The target is the class Ib ribonucleoside-diphosphate reductase assembly flavoprotein NrdI from Treponema pectinovorum.

Target sequence: MKIIYATAHGSTRKFLDKLAVTDALELKDGSEKVSEDFILFTPTTGNGLVPENVKTFLKDNHLHLKAVVGNCSSARHAKTFGFAADSISQEYKVPVLFKYEGEGSQSDVTIMKNLIAAW

Starting minibinder sequence: MLRMSKEDAKKYVRLYARNQRRGNAKALKLVIERMRRKYPNYSDEELIRAFGRAMKKYGPEVLKQ

A model of the two together, with the target as the first chain:
Amino acid sequence: MKIIYATAHGSTRKFLDKLAVTDALELKDGSEKVSEDFILFTPTTGNGLVPENVKTFLKDNHLHLKAVVGNCSSARHAKTFGFAADSISQEYKVPVLFKYEGEGSQSDVTIMKNLIAAW
Amino acid sequence: MLRMSKEDAKKYVRLYARNQRRGNAKALKLVIERMRRKYPNYSDEELIRAFGRAMKKYGPEVLKQ
């Protein structure tokens, strides 16, 4: 299964490194096109919104979206925890597989590996 | 490896989706605890793998409802 991700401060990249994912596509401005099914990893912006590059990307590529994983900052955004992933799930009718905080704990890594083992 | 019936797999996916919609940050923990009680002879990793398969197969269908 293809992994595509956005990141604001590198936290998602660090989590993917812990998962030993070496071929994930990082979104830049969101103009990328894909022709294969994918799982999207995305942060939530400070106001609980979907990042603009993710919004742009999904407009053209959502038919290949199979699930979303939400990354959340630990500090000031408890009320908006993973809201970008929830919004994407509601709009495109795909599951939120997981939400994790920061760079991901070892427990988060173990859970995520087992969730996607058959994907 | 745990092989759930279609009925059970969809039930756990629905339970997860319902708790996610309600903002329950422990939705996955809740589902795994319920699975552990029905399937006590499986490790947590085996339960999580089985749930991941169920999400792949039934996730989109459940969310359309």

Every structure and outcome here is a computed prediction, and none comes from an experiment.

What happens when the binder's third helix takes E to L at position 45, R to K at 53, G to F at 59 and P to A at 60? The mutant ranks better and becomes the parent, the design that later mutants are built on and compared with. L45 keeps the contact with target N114 and also reaches T110. F59 lies against target V94 and P95, where glycine only grazed P95. K53 still meets A118, and A60 makes no lasting contact. Added nonpolar contact may help, but no single mutation can be credited.

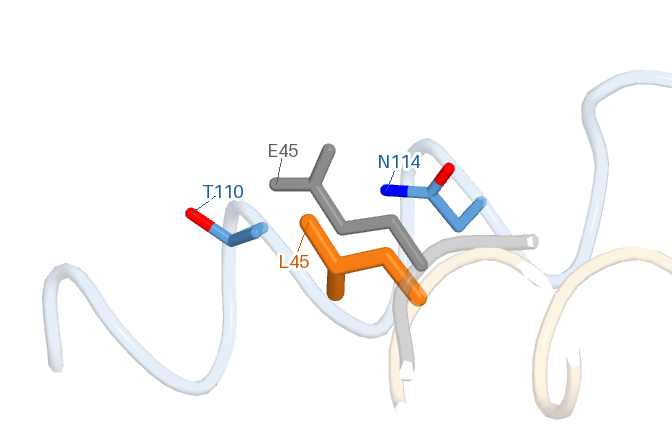
E to L at position 45 is shown by T110 and N114, with the old side chain gray, the new one orange and target residues blue. Dashes in these pictures mark polar contacts in a single prediction; some don't hold up in repeat predictions, and the text doesn't count them.

How does the binder fare with Y to H at position 16 and L to M at 45? It ranks worse. Y16, in the first helix, hydrogen-bonds to the backbone of target V96 and L97, whereas the shorter histidine hardly reaches them. M45 stays against N114 but loses T110. Binder Q20 gains a hydrogen bond to D86, which apparently does not make up for these losses.

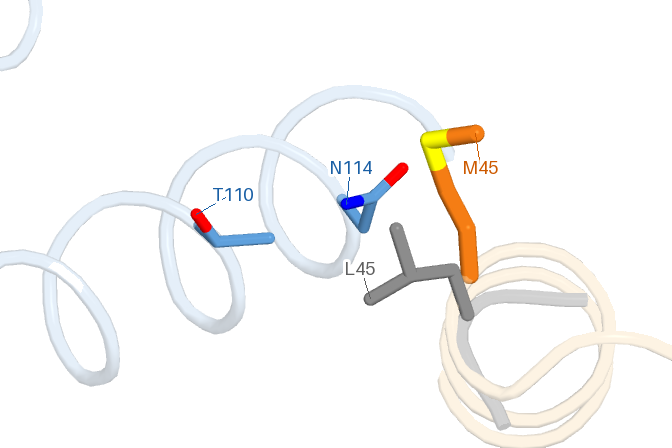
L to M at position 45 is shown with target T110 and N114.

What about Y to S at position 16, Q to M at 20, A to D at 25 and R to N at 49? This mutant ranks far worse, with no reliable placement on the target. In the parent, Y16 and Q20 hydrogen-bond to the backbone of the target's V96 and L97 stretch, loop residue A25 touches F81, and R49 hydrogen-bonds to N114. Serine is probably too short to replace tyrosine, and methionine lacks glutamine's amide, though the individual effects cannot be separated.

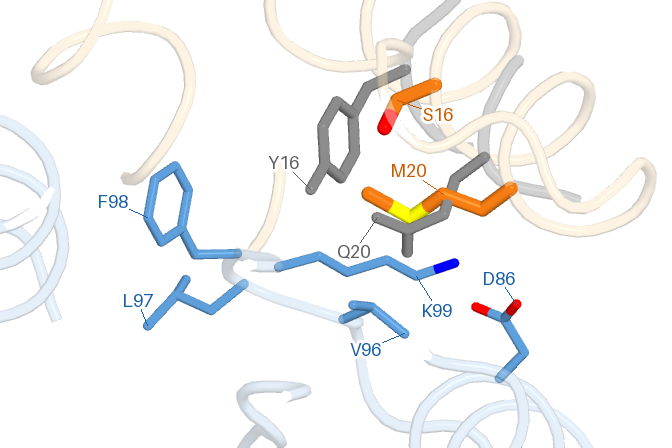
Q to M at position 20 and Y to S at 16 are shown near target V96, L97 and F98.

Suppose the mutations are L to N at position 45 and L to E at 63? The result ranks worse than the parent. N45 gains a hydrogen bond to target N114 but gives up T110. L63 rested against target K93, and glutamate fails to hold that contact despite its opposite charge, suggesting that nonpolar contact matters more there. The backbone of binder G52 also loses its hydrogen bond to W119.

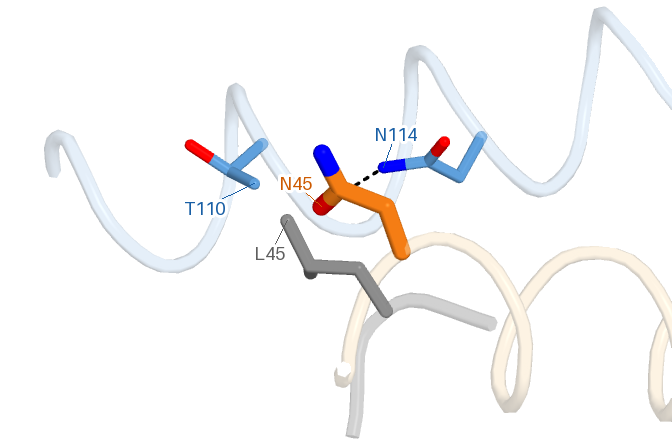
L to N at position 45 is shown beside target T110 and N114.

What follows from L to P at position 28 with F to A at 51? The ranking is far worse, and the binder's position becomes uncertain. L28, in the second helix, sits against target F98 and L115, and proline could both reduce that contact and distort the helix. F51 only brushes L115, so any cost of shrinking it may lie in the binder's own fold.

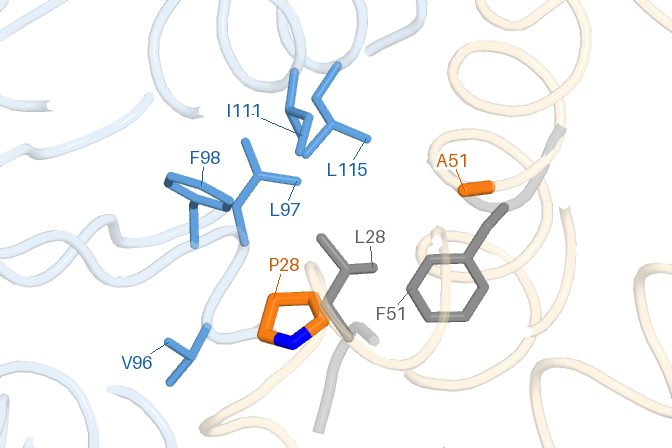
L to P at position 28 and F to A at 51 are shown near target F98, I111 and L115.

How do L to K at position 28 and K to H at 53 compare with the parent? Together they rank far worse. K28 still touches target F98 and hydrogen-bonds to the backbone of L97, but it leaves L115, and binder Y16 loses its own bond to L97. H53 meets A118 as lysine did. The likelier problem is a charge placed on a hydrophobic patch.

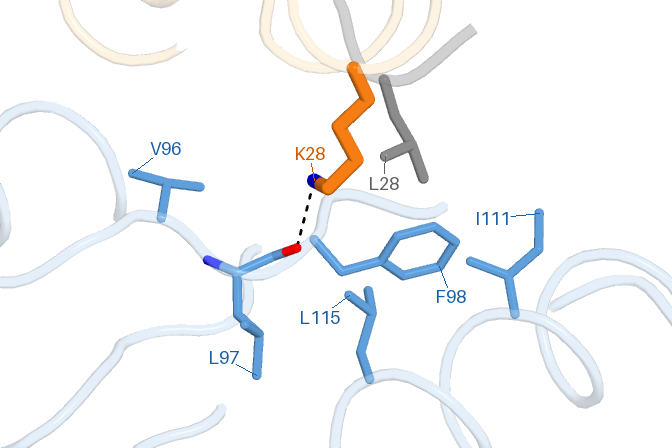
L to K at position 28 is shown with target L97, F98 and L115.

And L to Y at position 28, paired with F to L at 59? This pair ranks far worse, leaving no trustworthy model of the complex. Tyrosine brings a larger ring and a hydroxyl to the spot where leucine meets target F98 and L115, and may fit it poorly. The other mutation removes the ring that lay against V94 and P95, so the cause remains open.

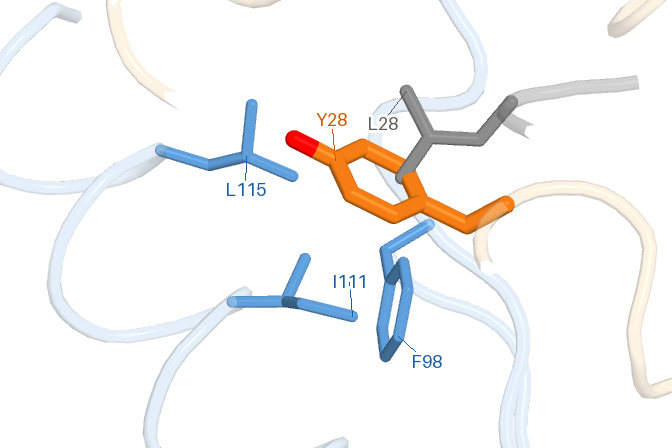
L to Y at position 28 is shown near target F98, I111 and L115.

What comes of Q to Y at position 20, L to S at 45, R to V at 49 and K to I at 56? The mutant ranks far worse and cannot be placed with confidence. In the parent, Q20 hydrogen-bonds to the backbone of target V96, R49 to N114, and K56 to the backbone of A118. Valine and isoleucine side chains cannot form such bonds, tyrosine has a very different reach, and serine offers T110 less surface than leucine. The losses may add up.

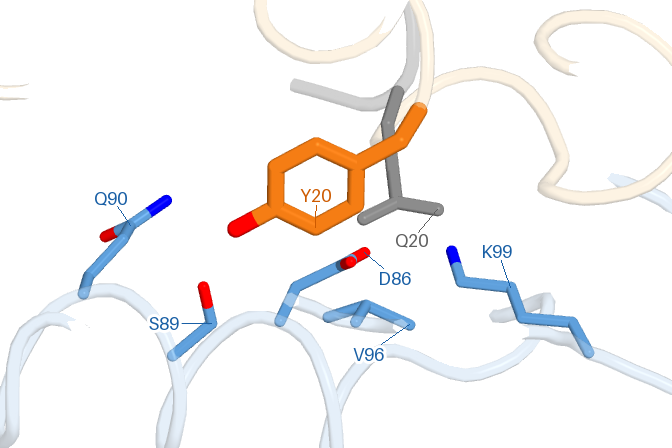
Q to Y at position 20 is shown near target D86, V96 and K99, with the mutant laid onto the parent's pose.

Where do Y to V at position 16 and I to Q at 48 leave the design? They leave it ranking far worse. V16 has no consistent contact with the target, so tyrosine's backbone hydrogen bonds are gone. Q48 still touches target I111 and N114 and hydrogen-bonds to the latter, but loses L115. Nearby, binder L45 comes away from T110 and N114. The new polar bond seems a poor exchange for these contacts.

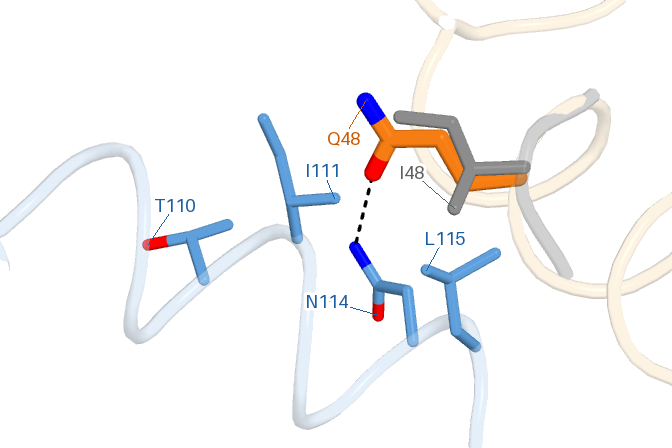
I to Q at position 48 is shown among target I111, N114 and L115.

What is the effect of A to V at position 25, L to F at 28, L to H at 45 and L to D at 63? The combination ranks worse. V25 keeps target F81, and F28 adds I111 to its contacts with F98 and L115. However, H45 loses T110, and D63 scarcely meets K93, echoing glutamate at that position. Those losses may outweigh the wider hydrophobic contact, and the effect of phenylalanine alone is unknown.

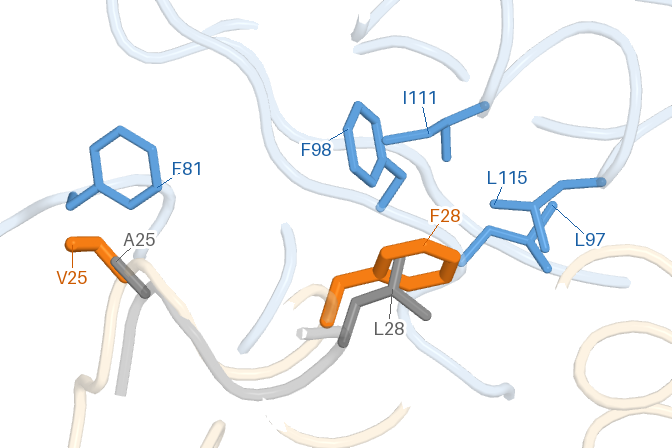
L to F at position 28 and A to V at 25 are shown with target F81, F98, I111 and L115.

How does a mutant with R to L at position 49 and F to V at 59 do? It ranks far worse, and its docking is unresolved. Leucine cannot reproduce arginine's hydrogen bond to target N114. Valine replaces the ring beside V94 and P95 with a branched side chain that tends to suit helices poorly. Either could contribute.

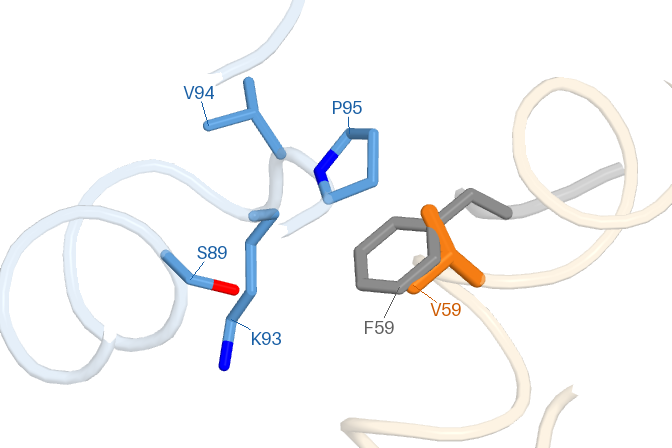
F to V at position 59 is shown near target K93, V94 and P95.

What if the binder takes R to F at position 21 and L to V at 28? Its ranking is far worse. Position 21 only skims target Q90, before and after. The shorter V28 keeps F98 but no longer reaches L115, while binder Y16 loses its hydrogen bond to L97 and L45 loses T110. Leucine's extra length may help seat the binder, although an effect of F21 cannot be excluded.

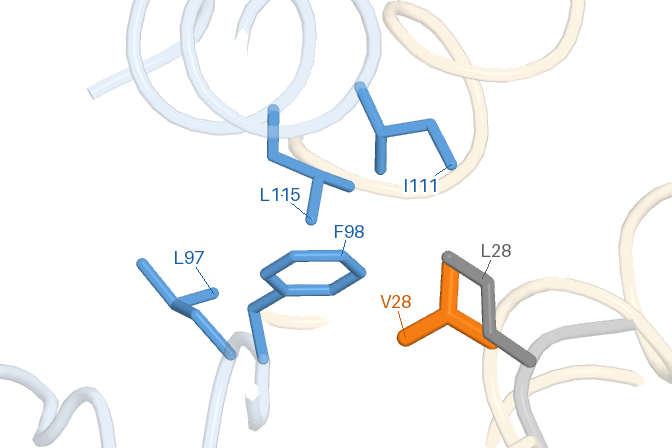
L to V at position 28 is shown with target F98 and L115.

What do F to G at position 59 and A to G at 60 do? The mutant ranks better, and both glycines are carried forward in the new parent. G59 gives up target V94 and only grazes P95, while G60 comes lightly against K93 and P95. Further along, binder L63 regains V94 and K64 now meets K93. Removing side chains may let the end of the helix settle closer, and the phenylalanine is evidently dispensable.

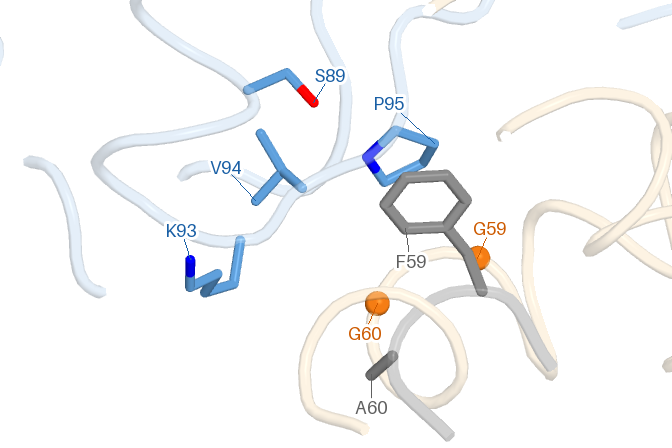
F to G at position 59 and A to G at 60 are shown beside target K93, V94 and P95.

How about L to Y at position 45 together with G to Y at 59? This ranks far worse than the parent. Y45 touches target T110 and N114 just as leucine did. Y59 lies against V94 and P95, but binder L63 loses V94, and K56 shifts its hydrogen bond from the backbone of A118 to that of W119. The rings may displace the helix, though the contacts do not explain so large a drop, since phenylalanine was tolerated at 59.

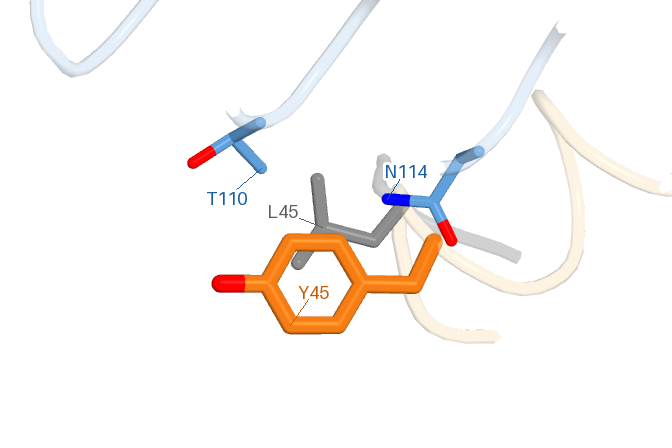
L to Y at position 45 is shown with target T110 and N114.

What results from A to P at position 25 and L to D at 45? The pair ranks better, and this mutant takes over as parent. D45 loses target T110 but hydrogen-bonds to N114, and binder Q20 regains its bond to the backbone of V96. Neither alanine nor proline at 25 holds a contact here, so proline may act by stiffening the loop. N45 made the same contacts as D45 in a mutant that ranked worse, so the bond to N114 alone does not account for the gain.

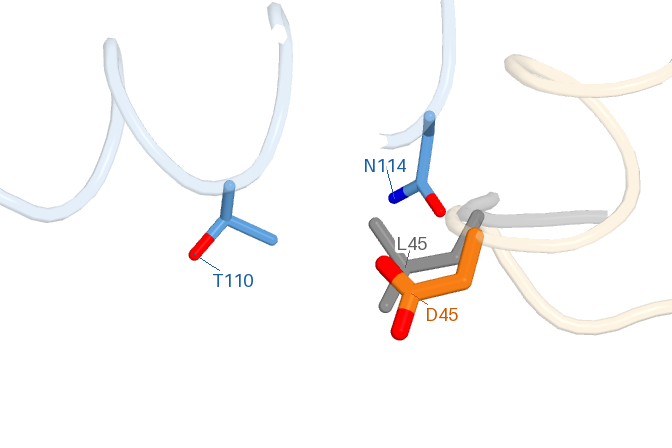
L to D at position 45 is shown beside target T110 and N114.

What difference do R to V at position 49 and K to R at 56 make? The mutant ranks about the same, and the parent is kept. V49 loses the hydrogen bond to target N114 but still rests against N114 and A117. R56 keeps contact with W119 and hydrogen-bonds to the backbone of both A118 and W119. The changes may offset each other, or D45's bond to N114 may make arginine at 49 less necessary.

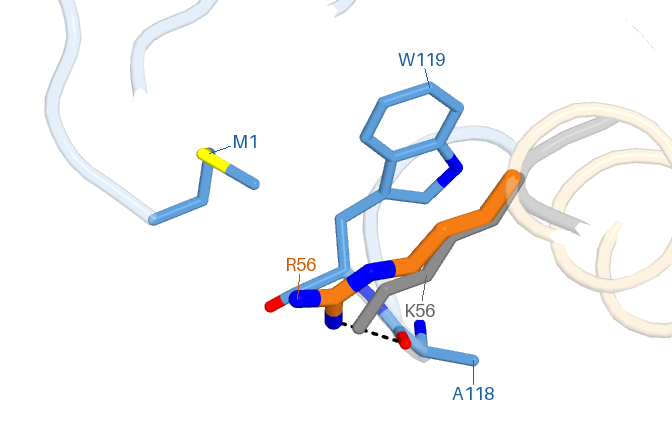
K to R at position 56 is shown with target A118 and W119.

How does the parent respond to R to E at position 49 and G to D at 59? The mutant ranks far worse, with no dependable arrangement on the target. E49 reverses the charge beside target N114 and A117 and may repel binder D45, one helical turn away. D59 puts a carboxylate next to the nonpolar P95, where shedding water would be costly. Both explanations are plausible, and neither is isolated.

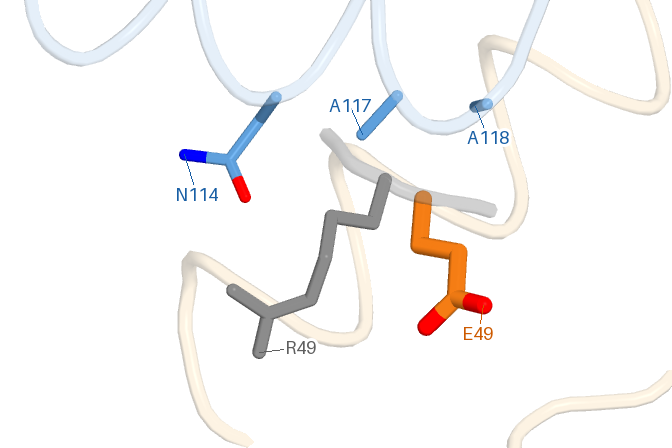
R to E at position 49 is shown near target N114, A117 and A118.

The best design overall ranks far better than the start and has a confidently predicted interface. It carries A to P at position 25, E to D at 45, R to K at 53 and P to G at 60, with position 59 back at glycine.

Final sequence: MLRMSKEDAKKYVRLYARNQRRGNPKALKLVIERMRRKYPNYSDDELIRAFGKAMKKYGGEVLKQ

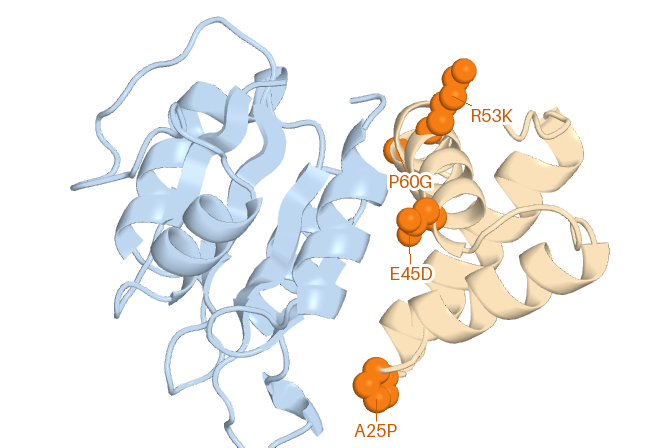
The final complex shows the target in pale blue, the binder in pale orange and the side chains that differ from the start as orange spheres.

What does this target want from a binder? The predictions favor side chains that can hydrogen-bond to the exposed backbone of target V96 and L97, as binder Q20 and Y16 do. They also favor aliphatic residues on the hydrophobic surface: binder L28 against F98, I48 against I111 and L115, and M55 against P95 and L97. Every mutant that replaces Y16, Q20, L28 or I48 ranks worse, though always with other mutations present.

Around target N114, the favored design uses D45 and R49, with leucine also workable at 45 and valine tolerated at 49 alongside R56. At the target's C-terminus, it places G52 against W119, K53 against A118, and a long basic residue at 56 that can reach the backbone. Glycines at 59 and 60 appear to leave room for L63 and K64 to meet target K93, and proline suits the loop at 25.

The predictions argue against shortening position 16, putting charge or proline at 28, making 48 polar, and placing acids at 49, 59 or 63. Extra bulk or an extra hydrogen bond is not enough to improve the ranking when existing contacts are lost along the way.